# Designing a minibinder against a Sphingomonas Rap1a immunity protein domain

This site asks one small protein to satisfy several kinds of chemistry at once. The target, a Rap1a immunity protein domain-containing protein from Sphingomonas, presents a greasy, methionine-rich helical surface, a stretch of mixed charges, and a loop with exposed backbone. A binder has to cover the nonpolar parts without stranding the polar groups beside them.

Target sequence: MRKLLLGIAALGLAAPASAEMTLGQFLVKANALKAKGMMAVFSKDLKPVMAEMKSASAQLKTEGERRKAAGLPMRTCPPKGTTMTSDELLAMLNAIPPAERGISLKDGLVRVMSAKFPCR

Starting binder, 89 residues: GKLAKLYFDDDGQVVNMEDMLRDYILEELKRMKKNNKFNKETEKSINAFIDYLESTKEKGEEVDLDKIKKYLRKFLKDLMEFLKEKKKQ

Predicted starting complex, target first:
């Protein structure tokens, strides 16, 4: 007698959703790095924080290209020549209430930039 | 040079964290140099660090964290010796 009823083990698939760092998790690390000043270059958290920002920025670029190709409106309209320091960017992100920081870093960046430089 | 620009939208909405890190360190070094009168050794090491960072920015070079750490260690060593000498006086 052979019982092959549940050999399917379809439960072998890992959940496809990856655990992304939330804006809140990012800000805890980024704020700690800022508090270290230039000594942040020696912190183990520097490379992960830089990688998260690079990932969010790449996603914003890709989404922006898709929106332009689809004829969708721009999500933010900063004046030509606008510049921003890392301190200014971090301050805007930290102004998002802690209860609302369950969003991704990418969505946080869109939110603060669209609020500061609205279109139309 | 200006501080790092944030580009949002499909044509350049890219935050370059390495450029932001370099610009942050460069601005802090310039602020420290402007606001402090260092001894000769510390002045040499902070200037060497500033010159390195400005050179990489002008040439469009990638940020080299190992070189940044090396310049920072040298500057911090000289600064700590300067502060020790100042405390004895």
């Amino acid at each position: 007698m052979r019982k092959l009823l549940l050999g399917i083990a379809a439960l072998g698939l890992a959940a496809p959703a990856s655990a992304e760092m939330t804006l809140g998790q990012f800000l805890v690390k980024a704020n700690a790095l800022k508090a270290k000043g230039m000594m942040a270059v020696f912190s183990k958290d520097l490379k992960p924080v830089m990688a998260e920002m690079k990932s969010a920025s790449a996603q914003l670029k890709t989404e922006g290209e898709r929106r332009k190709a689809a004829g969708l409106p721009m999500r933010t309209c900063p004046p030509k020549g606008t510049t921003m320091t890392s301190d200014e960017l971090l301050a805007m992100l930290n102004a998002i209430p802690p209860a609302e920081r369950g969003i991704s870093l990418k969505d946080g960046l869109v939110r603060v930039m669209s609020a500061k430089f609205p279109c139309r | 040079g200006k501080l790092a620009k944030l580009y949002f939208d499909d044509d350049g909405q890219v935050v370059n964290m390495e450029d932001m890190l370099r610009d942050y360190i460069l601005e802090e070094l310039k602020r420290m140099k402007k606001n402090n009168k260092f001894n000769k050794e510390t002045e040499k090491s902070i200037n060497a660090f500033i010159d390195y960072l400005e050179s990489t920015k002008e040439k469009g070079e990638e940020v080299d964290l190992d070189k940044i750490k090396k310049y920072l260690r040298k500057f911090l060593k000289d600064l700590m010796e300067f502060l020790k000498e100042k405390k004895k006086q």

The binder lays a long N-terminal loop along the target, while its first and third helices cover the patch around target Met38, Val41 and Phe42. Each round makes substitutions in the template, the best design so far, and is judged against it. Nothing here has been measured: the structures and all effects on binding come from a model.

## The third helix and the loop's charged turn

Round 1, Asp10→Glu/Leu72→Ile/Arg73→Tyr, is predicted to destabilize the complex. Glu10 finds a salt bridge to target Lys80, but Ile72 trades target Met38 for Val41, and Tyr73 only grazes target Phe42, against which the arginine lay. Poorer cover of this patch may outweigh the new ion pair. The starting design remains the template.

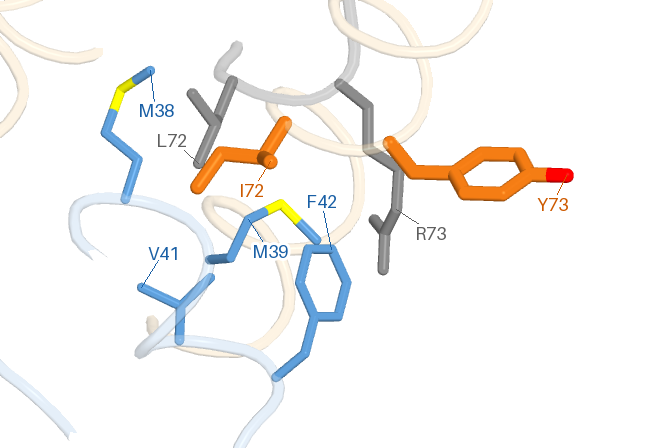
Leu72→Ile and Arg73→Tyr beside target Met38, Met39, Val41 and Phe42, with old side chains gray, new ones orange and target residues blue. Here and below, any dashes link polar atoms that lie close in one sampled model; the description keeps to bonds found in a majority of the models.

In round 2, Asp10→Glu/Gln13→Met/Lys69→Arg/Lys88→Leu is predicted to stabilize the complex, and this becomes the template. Glu10, a methylene longer than the loosely engaged aspartate, pairs with target Lys68. Met13 reaches target Leu109 and makes a backbone hydrogen bond to Ser57, which binder Val15 gives up. Arg69 keeps the lysine's packing on target Val41 and Phe42 and adds a hydrogen bond to the Val41 backbone. Leu88 has no lasting contact. Binder Phe8 also gains a main-chain hydrogen bond with target Thr82. The credit cannot be divided among the four substitutions.

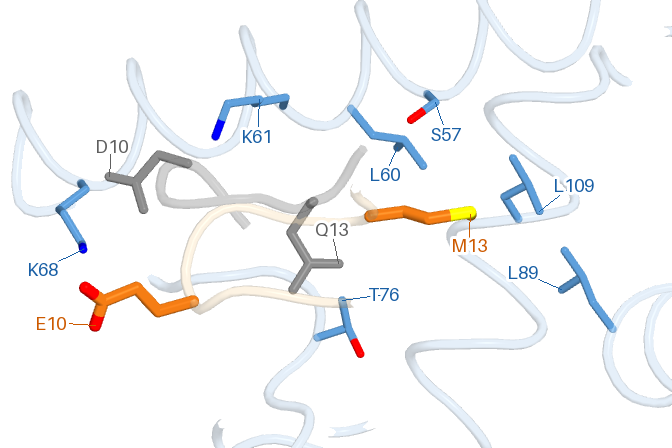
Gln13→Met and Asp10→Glu, with target Ser57, Leu60, Lys61, Lys68 and Leu109.

Round 3 tries Asp11→Lys, which leaves predicted stability about the same. The aspartate sits close to the like charge of target Glu65, and lysine turns that into a salt bridge. Perhaps an exposed ion pair earns little in water. The template keeps Asp11.

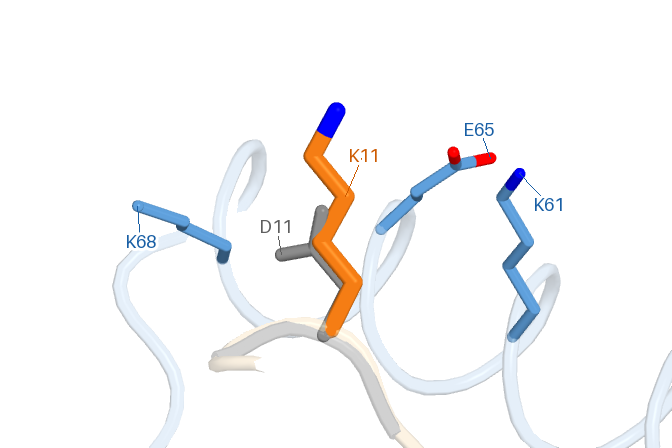
Asp11→Lys among target Lys61, Glu65 and Lys68.

Asp9→Gly/Asp11→Glu/Arg73→Asp, in round 4, is predicted to destabilize the complex greatly and is discarded. Gly9 forfeits a salt bridge to target Lys61, and Glu11 leaves Glu65, though Asp73 still touches Phe42. The binder shifts, and its Leu6 loses both a main-chain hydrogen bond to target Met84 and packing on Leu89. Glycine may make the loop too flexible to hold its place.

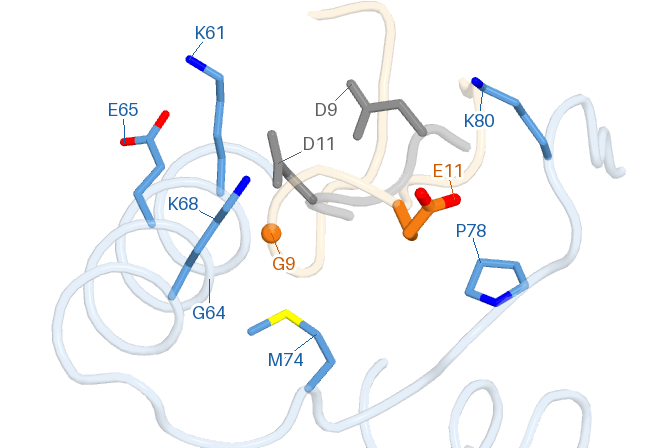
Asp11→Glu and Asp9→Gly near target Lys61, Glu65, Lys68 and Lys80.

## Position 8 and the outlying helical positions

Round 5 brings Leu3→Asn/Ala4→Tyr/Phe8→Met, with no appreciable change in predicted stability and none to the template. Asn3 stays peripheral, and Tyr4 adds a main-chain hydrogen bond to target Ser86. Met8 preserves most of what phenylalanine does, contacting target Pro78, Thr82, Met84 and Met113 and keeping the Thr82 hydrogen bond. A long, pliable hydrophobic chain seems able to stand in for the ring, at least in this combination.

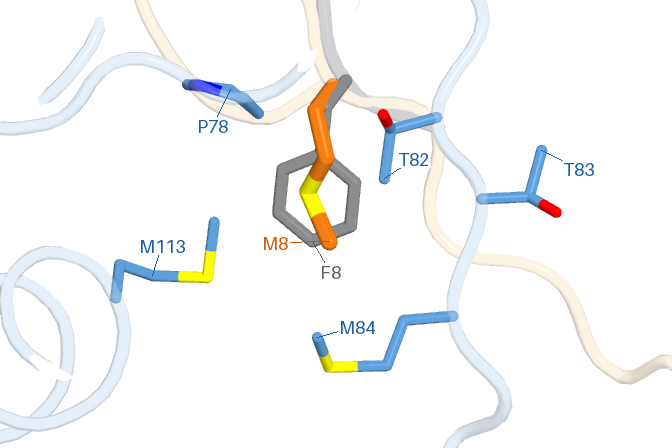
Phe8→Met against target Pro78, Thr82, Thr83, Met84 and Met113.

Predicted stability is essentially unmoved by Met80→Arg in round 6. Neither side chain at this third-helix position makes a sustained contact with the target, so the added charge has no partner there. Met80 stays.

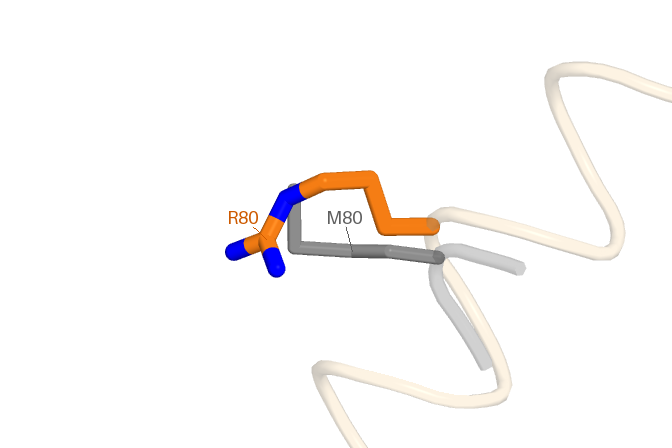
Met80→Arg, with no target residue near enough to draw.

Round 7, Phe8→Gln/Ile68→His/Leu76→Met, is predicted to destabilize the complex severely and is dropped. Gln8 holds none of phenylalanine's contacts, and binder Leu6 and Tyr7 lose their hold on the neighbouring target backbone and Thr83, respectively. His68 still meets target Val41, but Met76 lets go of Met39. Glutamine is about as long as methionine, so its polar amide is a likely culprit, although the helix substitutions may share the cost.

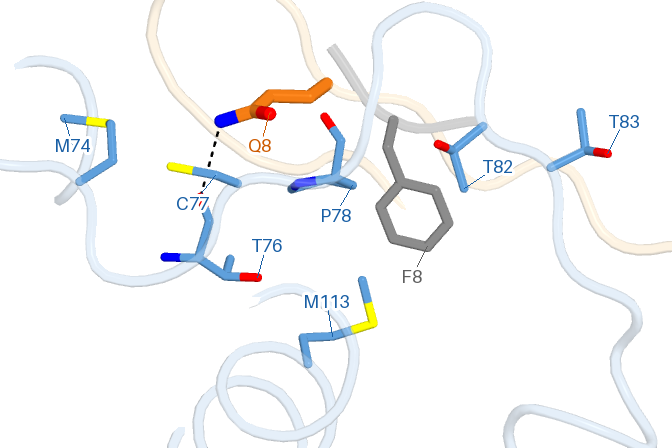
Phe8→Gln near target Thr76, Pro78, Thr82, Thr83 and Met113.

With Lys74→Ala in round 8, the complex is predicted to be about as stable as before. This binder position makes no persistent target contact with either residue, although its neighbour Arg73 does. The template is unchanged.

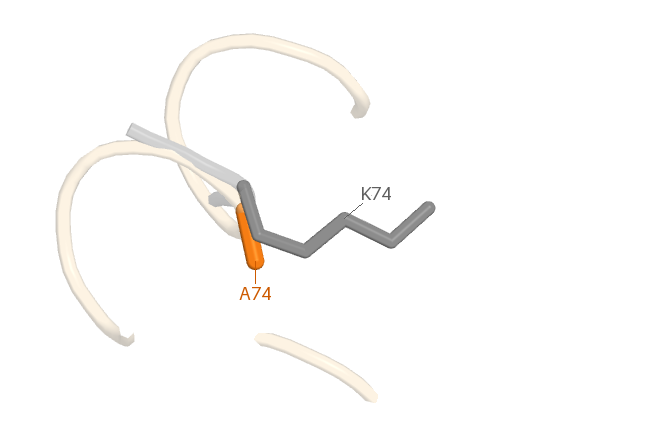
Lys74→Ala, with no target residue within drawing range.

## The loop's middle and the rim of the helical patch

Round 9 makes one substitution, Glu10→Phe, which is predicted to destabilize the complex. The salt bridge to target Lys68 disappears, and the ring merely brushes Met74. Binder Asp11 picks up target Arg75, but Phe8 loses its hydrogen bond to Thr82. I infer that the glutamate helps keep the loop in register, and it stays.

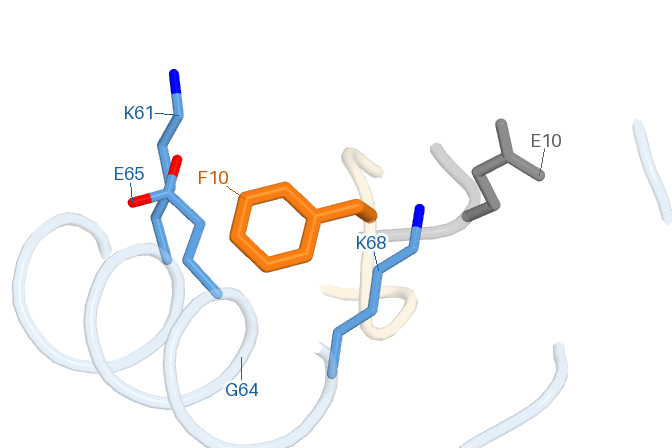
Glu10→Phe beside target Lys61, Gly64, Glu65 and Lys68.

For round 10, Phe8→Ile/Glu10→Asp/Glu18→Val/Arg69→His, the prediction is a strongly destabilized complex. Ile8 retains only target Met113, Asp10 no longer pairs with Lys68, and the binder moves. Val18 gives up only marginal contacts, while His69 keeps both the packing and the hydrogen bond at target Val41. The shortened loop side chains are the more obvious suspects, but nothing isolates them. None of this is kept.

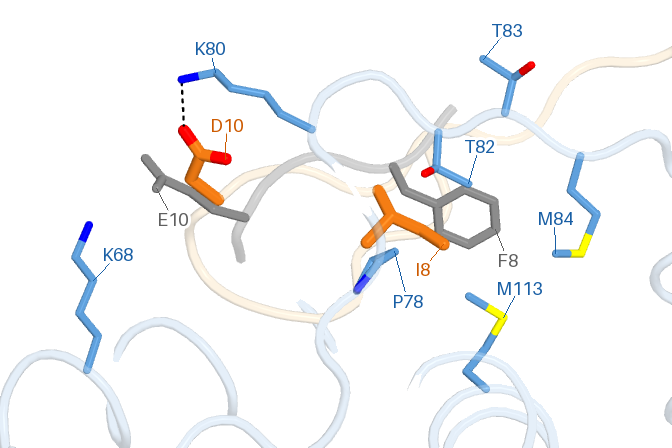
Phe8→Ile and Glu10→Asp, with target Lys68, Pro78, Thr82, Met84 and Met113.

Tyr24→His/Ile68→Val/Arg73→Phe in round 11 is predicted to destabilize the complex substantially, so the template stands. Tyrosine on the first helix covers target Gly37 and Met38; the smaller, more polar histidine leaves both and just skims Asp87. Val68 and Phe73 keep their partners, target Val41 and Phe42. A glycine leaves room for a broad ring to lie close, so losing tyrosine plausibly matters, though the loop also sheds polar contacts with target Thr82 and Lys61.

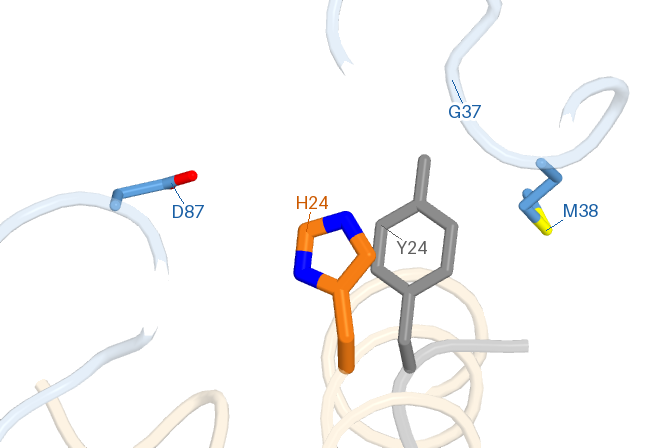
Tyr24→His with target Gly37, Met38 and Asp87.

Round 12, Val15→Ala, is predicted to be roughly neutral and is not adopted. Valine rests on target Ser57, and alanine hardly reaches it. That contact with a small polar residue appears to be worth little.

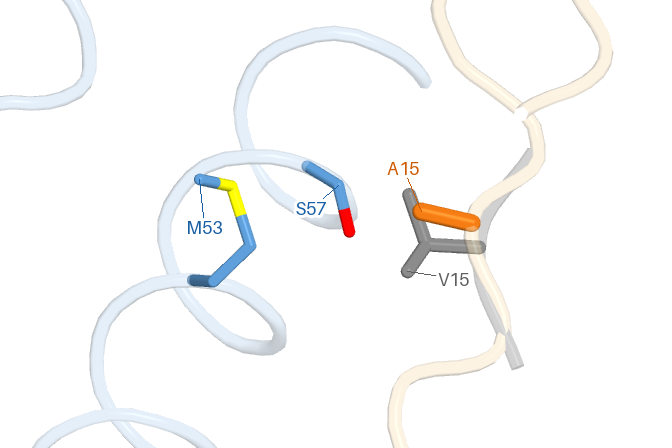
Val15→Ala next to target Met53 and Ser57.

## The loop's backbone pairing and the first helix

Leu6→Ile, alone in round 13, is predicted to stabilize the complex and enters the template. Both isomers make a main-chain hydrogen bond with target Met84 and pack on Leu89. Elsewhere, binder Lys5 and Met20 settle against target Thr83 and Ser86, while Met13 loses its bond to Ser57. The contacts do not clearly explain the gain; isoleucine's β-branch may favor the extended backbone that this pairing needs.

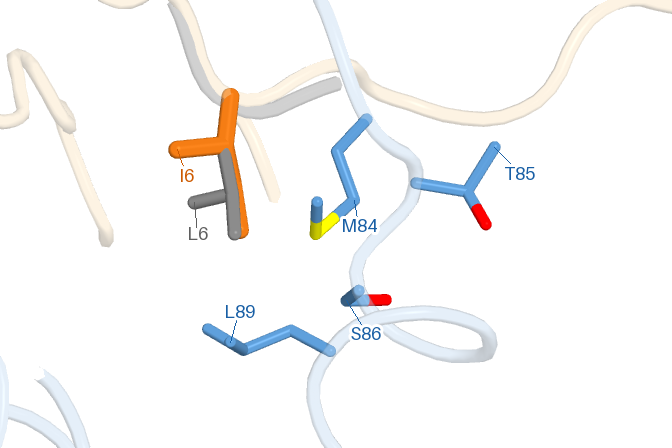
Leu6→Ile alongside target Met84, Thr85, Ser86 and Leu89.

Round 14 combines Asp11→Ser/Met17→Pro/Leu72→Met and is predicted to destabilize the complex. Ser11 removes the like charge next to target Glu65, and Met72 adds Val41 to leucine's contacts. Pro17, however, keeps target Met50 while exchanging Met53 for Lys54, and binder Ile25 comes off Met38. Proline may fill methionine's space poorly or disturb the first helix. The set is rejected.

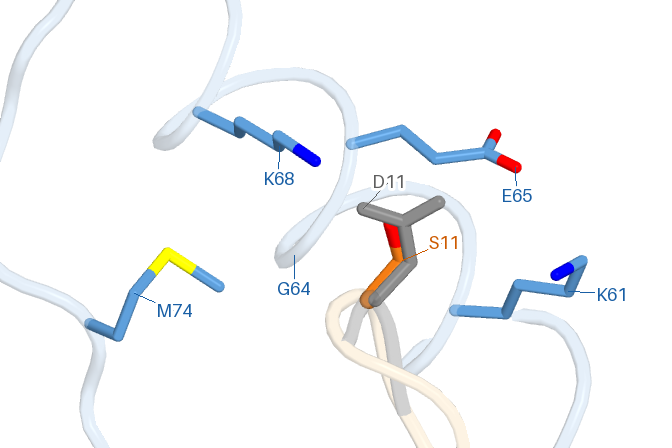
Asp11→Ser near target Lys61, Gly64, Glu65 and Lys68.

A destabilized complex is also predicted for round 15, Asp11→Trp/Met20→Gln/Leu72→Thr, which is set aside. Tryptophan spreads across target Gly64, Glu65 and Lys68, but Gln20 retreats from Ser86 and Thr72 swaps Met38 for Val41. Binder Ile25 loses Met38 as well. As in round 1, a β-branched residue at 72 accompanies thinner cover of that methionine, which extra loop contact apparently cannot repay.

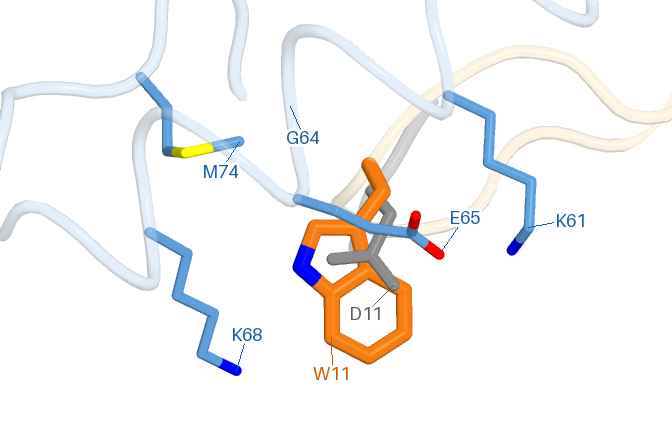
Asp11→Trp with target Lys61, Gly64, Glu65, Lys68 and Met74.

## Around target Val41 and Glu65

In round 16, Arg69→Trp by itself is predicted to destabilize the complex sharply. The indole still lies against target Val41 and Phe42, but the hydrogen bond to the Val41 backbone is gone, and binder Leu65 loses Val41 and Leu46. Either bulk or the missing bond could be responsible. Arg69 is retained.

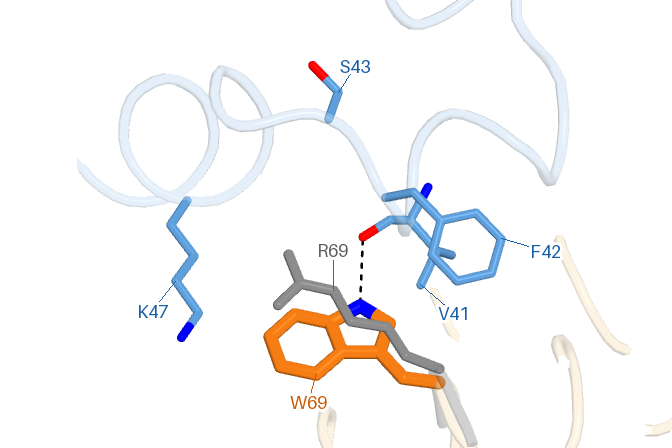
Arg69→Trp beside target Val41, Phe42, Ser43 and Lys47.

Round 17 introduces Leu3→Ile/Asp11→Thr/Met17→Gln/Glu18→Asp, predicted to destabilize the complex and not carried forward. Locally it looks attractive: Ile3 reaches target Ser86 and Asp87, Thr11 hydrogen-bonds to Lys61, and Asp18 stays as marginal as the glutamate. But Gln17 puts an amide against target Met50 and Met53, where methionine offered a nonpolar chain, and binder Ile25 and Leu72 both lose Met38. Those changes may outweigh the gains.

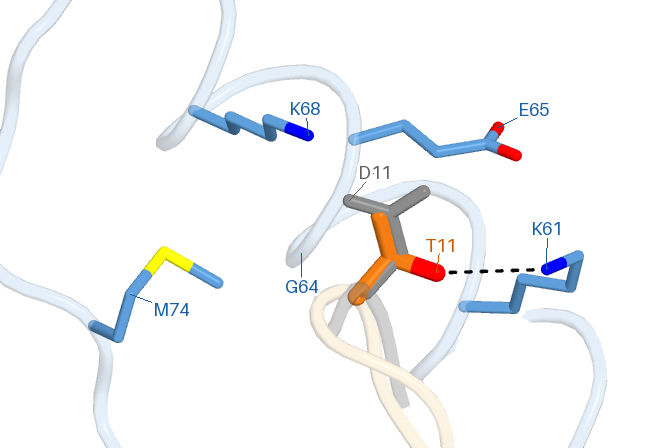
Asp11→Thr among target Lys61, Gly64, Glu65 and Lys68.

Arg69→Leu, in round 18, is predicted to destabilize the complex by a wide margin, and the template again keeps arginine. Leucine contacts target Val41 and Phe42 but cannot donate a side-chain hydrogen bond. Binder Leu65 and Ile68 slip off Val41, and Leu72 off Met38. Since a compact hydrophobe fares as badly as tryptophan, bulk alone is an unlikely explanation; the bond to the target backbone probably helps seat the third helix.

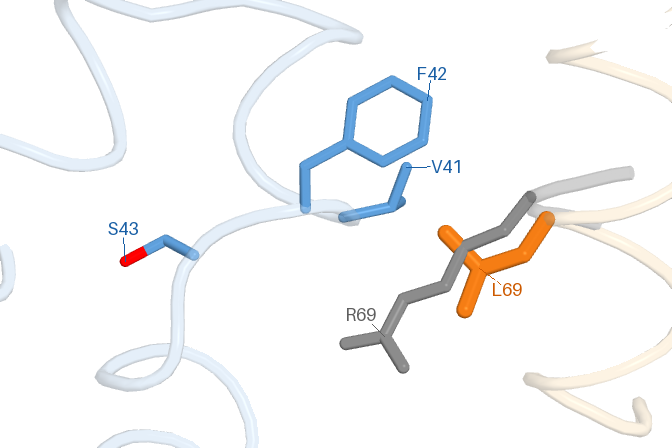
Arg69→Leu against target Val41, Phe42 and Ser43.

Round 19, Asp11→Lys/Met20→Ile/Glu28→Thr, is predicted to stabilize the complex and becomes the template. Lys11 removes the like-charge pairing and lies along target Gly64, Glu65 and Lys68, this time without a salt bridge. Ile20 keeps target Ser86, and Thr28 keeps Met38 while removing a charge beside it. Binder Met13 regains its bond to Ser57, though Asp9 loses Lys61. Lysine alone was neutral on an earlier template, so the gain may come from the first-helix substitutions or from the combination.

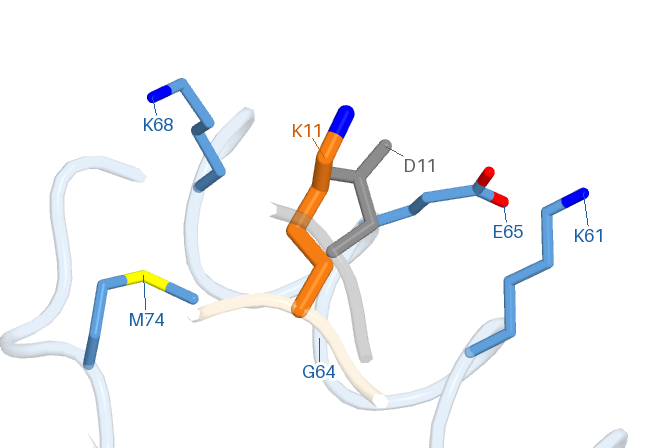
Asp11→Lys with target Lys61, Gly64, Glu65, Lys68 and Met74.

## The whole interface

The round 19 design is the best overall, with a confidently modelled interface and a complex predicted to be far more stable than the starting one. It carries Leu6→Ile/Asp10→Glu/Asp11→Lys/Gln13→Met/Met20→Ile/Glu28→Thr/Lys69→Arg/Lys88→Leu.

Final binder: GKLAKIYFDEKGMVVNMEDILRDYILETLKRMKKNNKFNKETEKSINAFIDYLESTKEKGEEVDLDKIRKYLRKFLKDLMEFLKEKKLQ

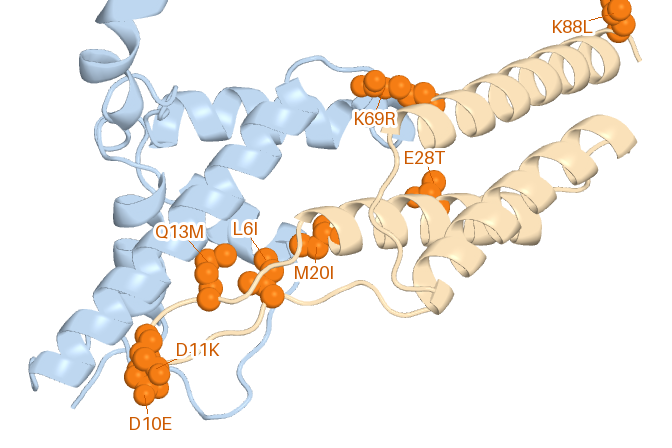
The final complex, with the target pale blue, the binder pale orange and side chains that differ from the start as orange spheres.

The predictions favor a binder whose loop pairs with the target backbone at Met84 and Thr82. That suits isoleucine at binder position 6 and a large hydrophobe at 8, phenylalanine or possibly methionine, reaching target Pro78, Met84 and Met113. Further along, they favor glutamate at 10 opposite target Lys68. Methionines at binder 13 and 17 cover target Leu60 and Leu109, and Met50 and Met53, though neither is tested alone.

On the helices, the clearest preference is for arginine at 69, which both packs and hydrogen-bonds at target Val41; tryptophan and leucine are poor replacements. Evidence from combined substitutions also favors keeping target Met38 covered by binder Tyr24, Ile25 and Leu72. Binder positions 11, 15, 74 and 80 each accept the single substitution tried with little predicted effect.

The things to avoid are polar or shorter side chains at 8, loss of the glutamate at 10, β-branched residues at 72, proline or glutamine at 17, and anything that trades these central contacts for new ones at the edge.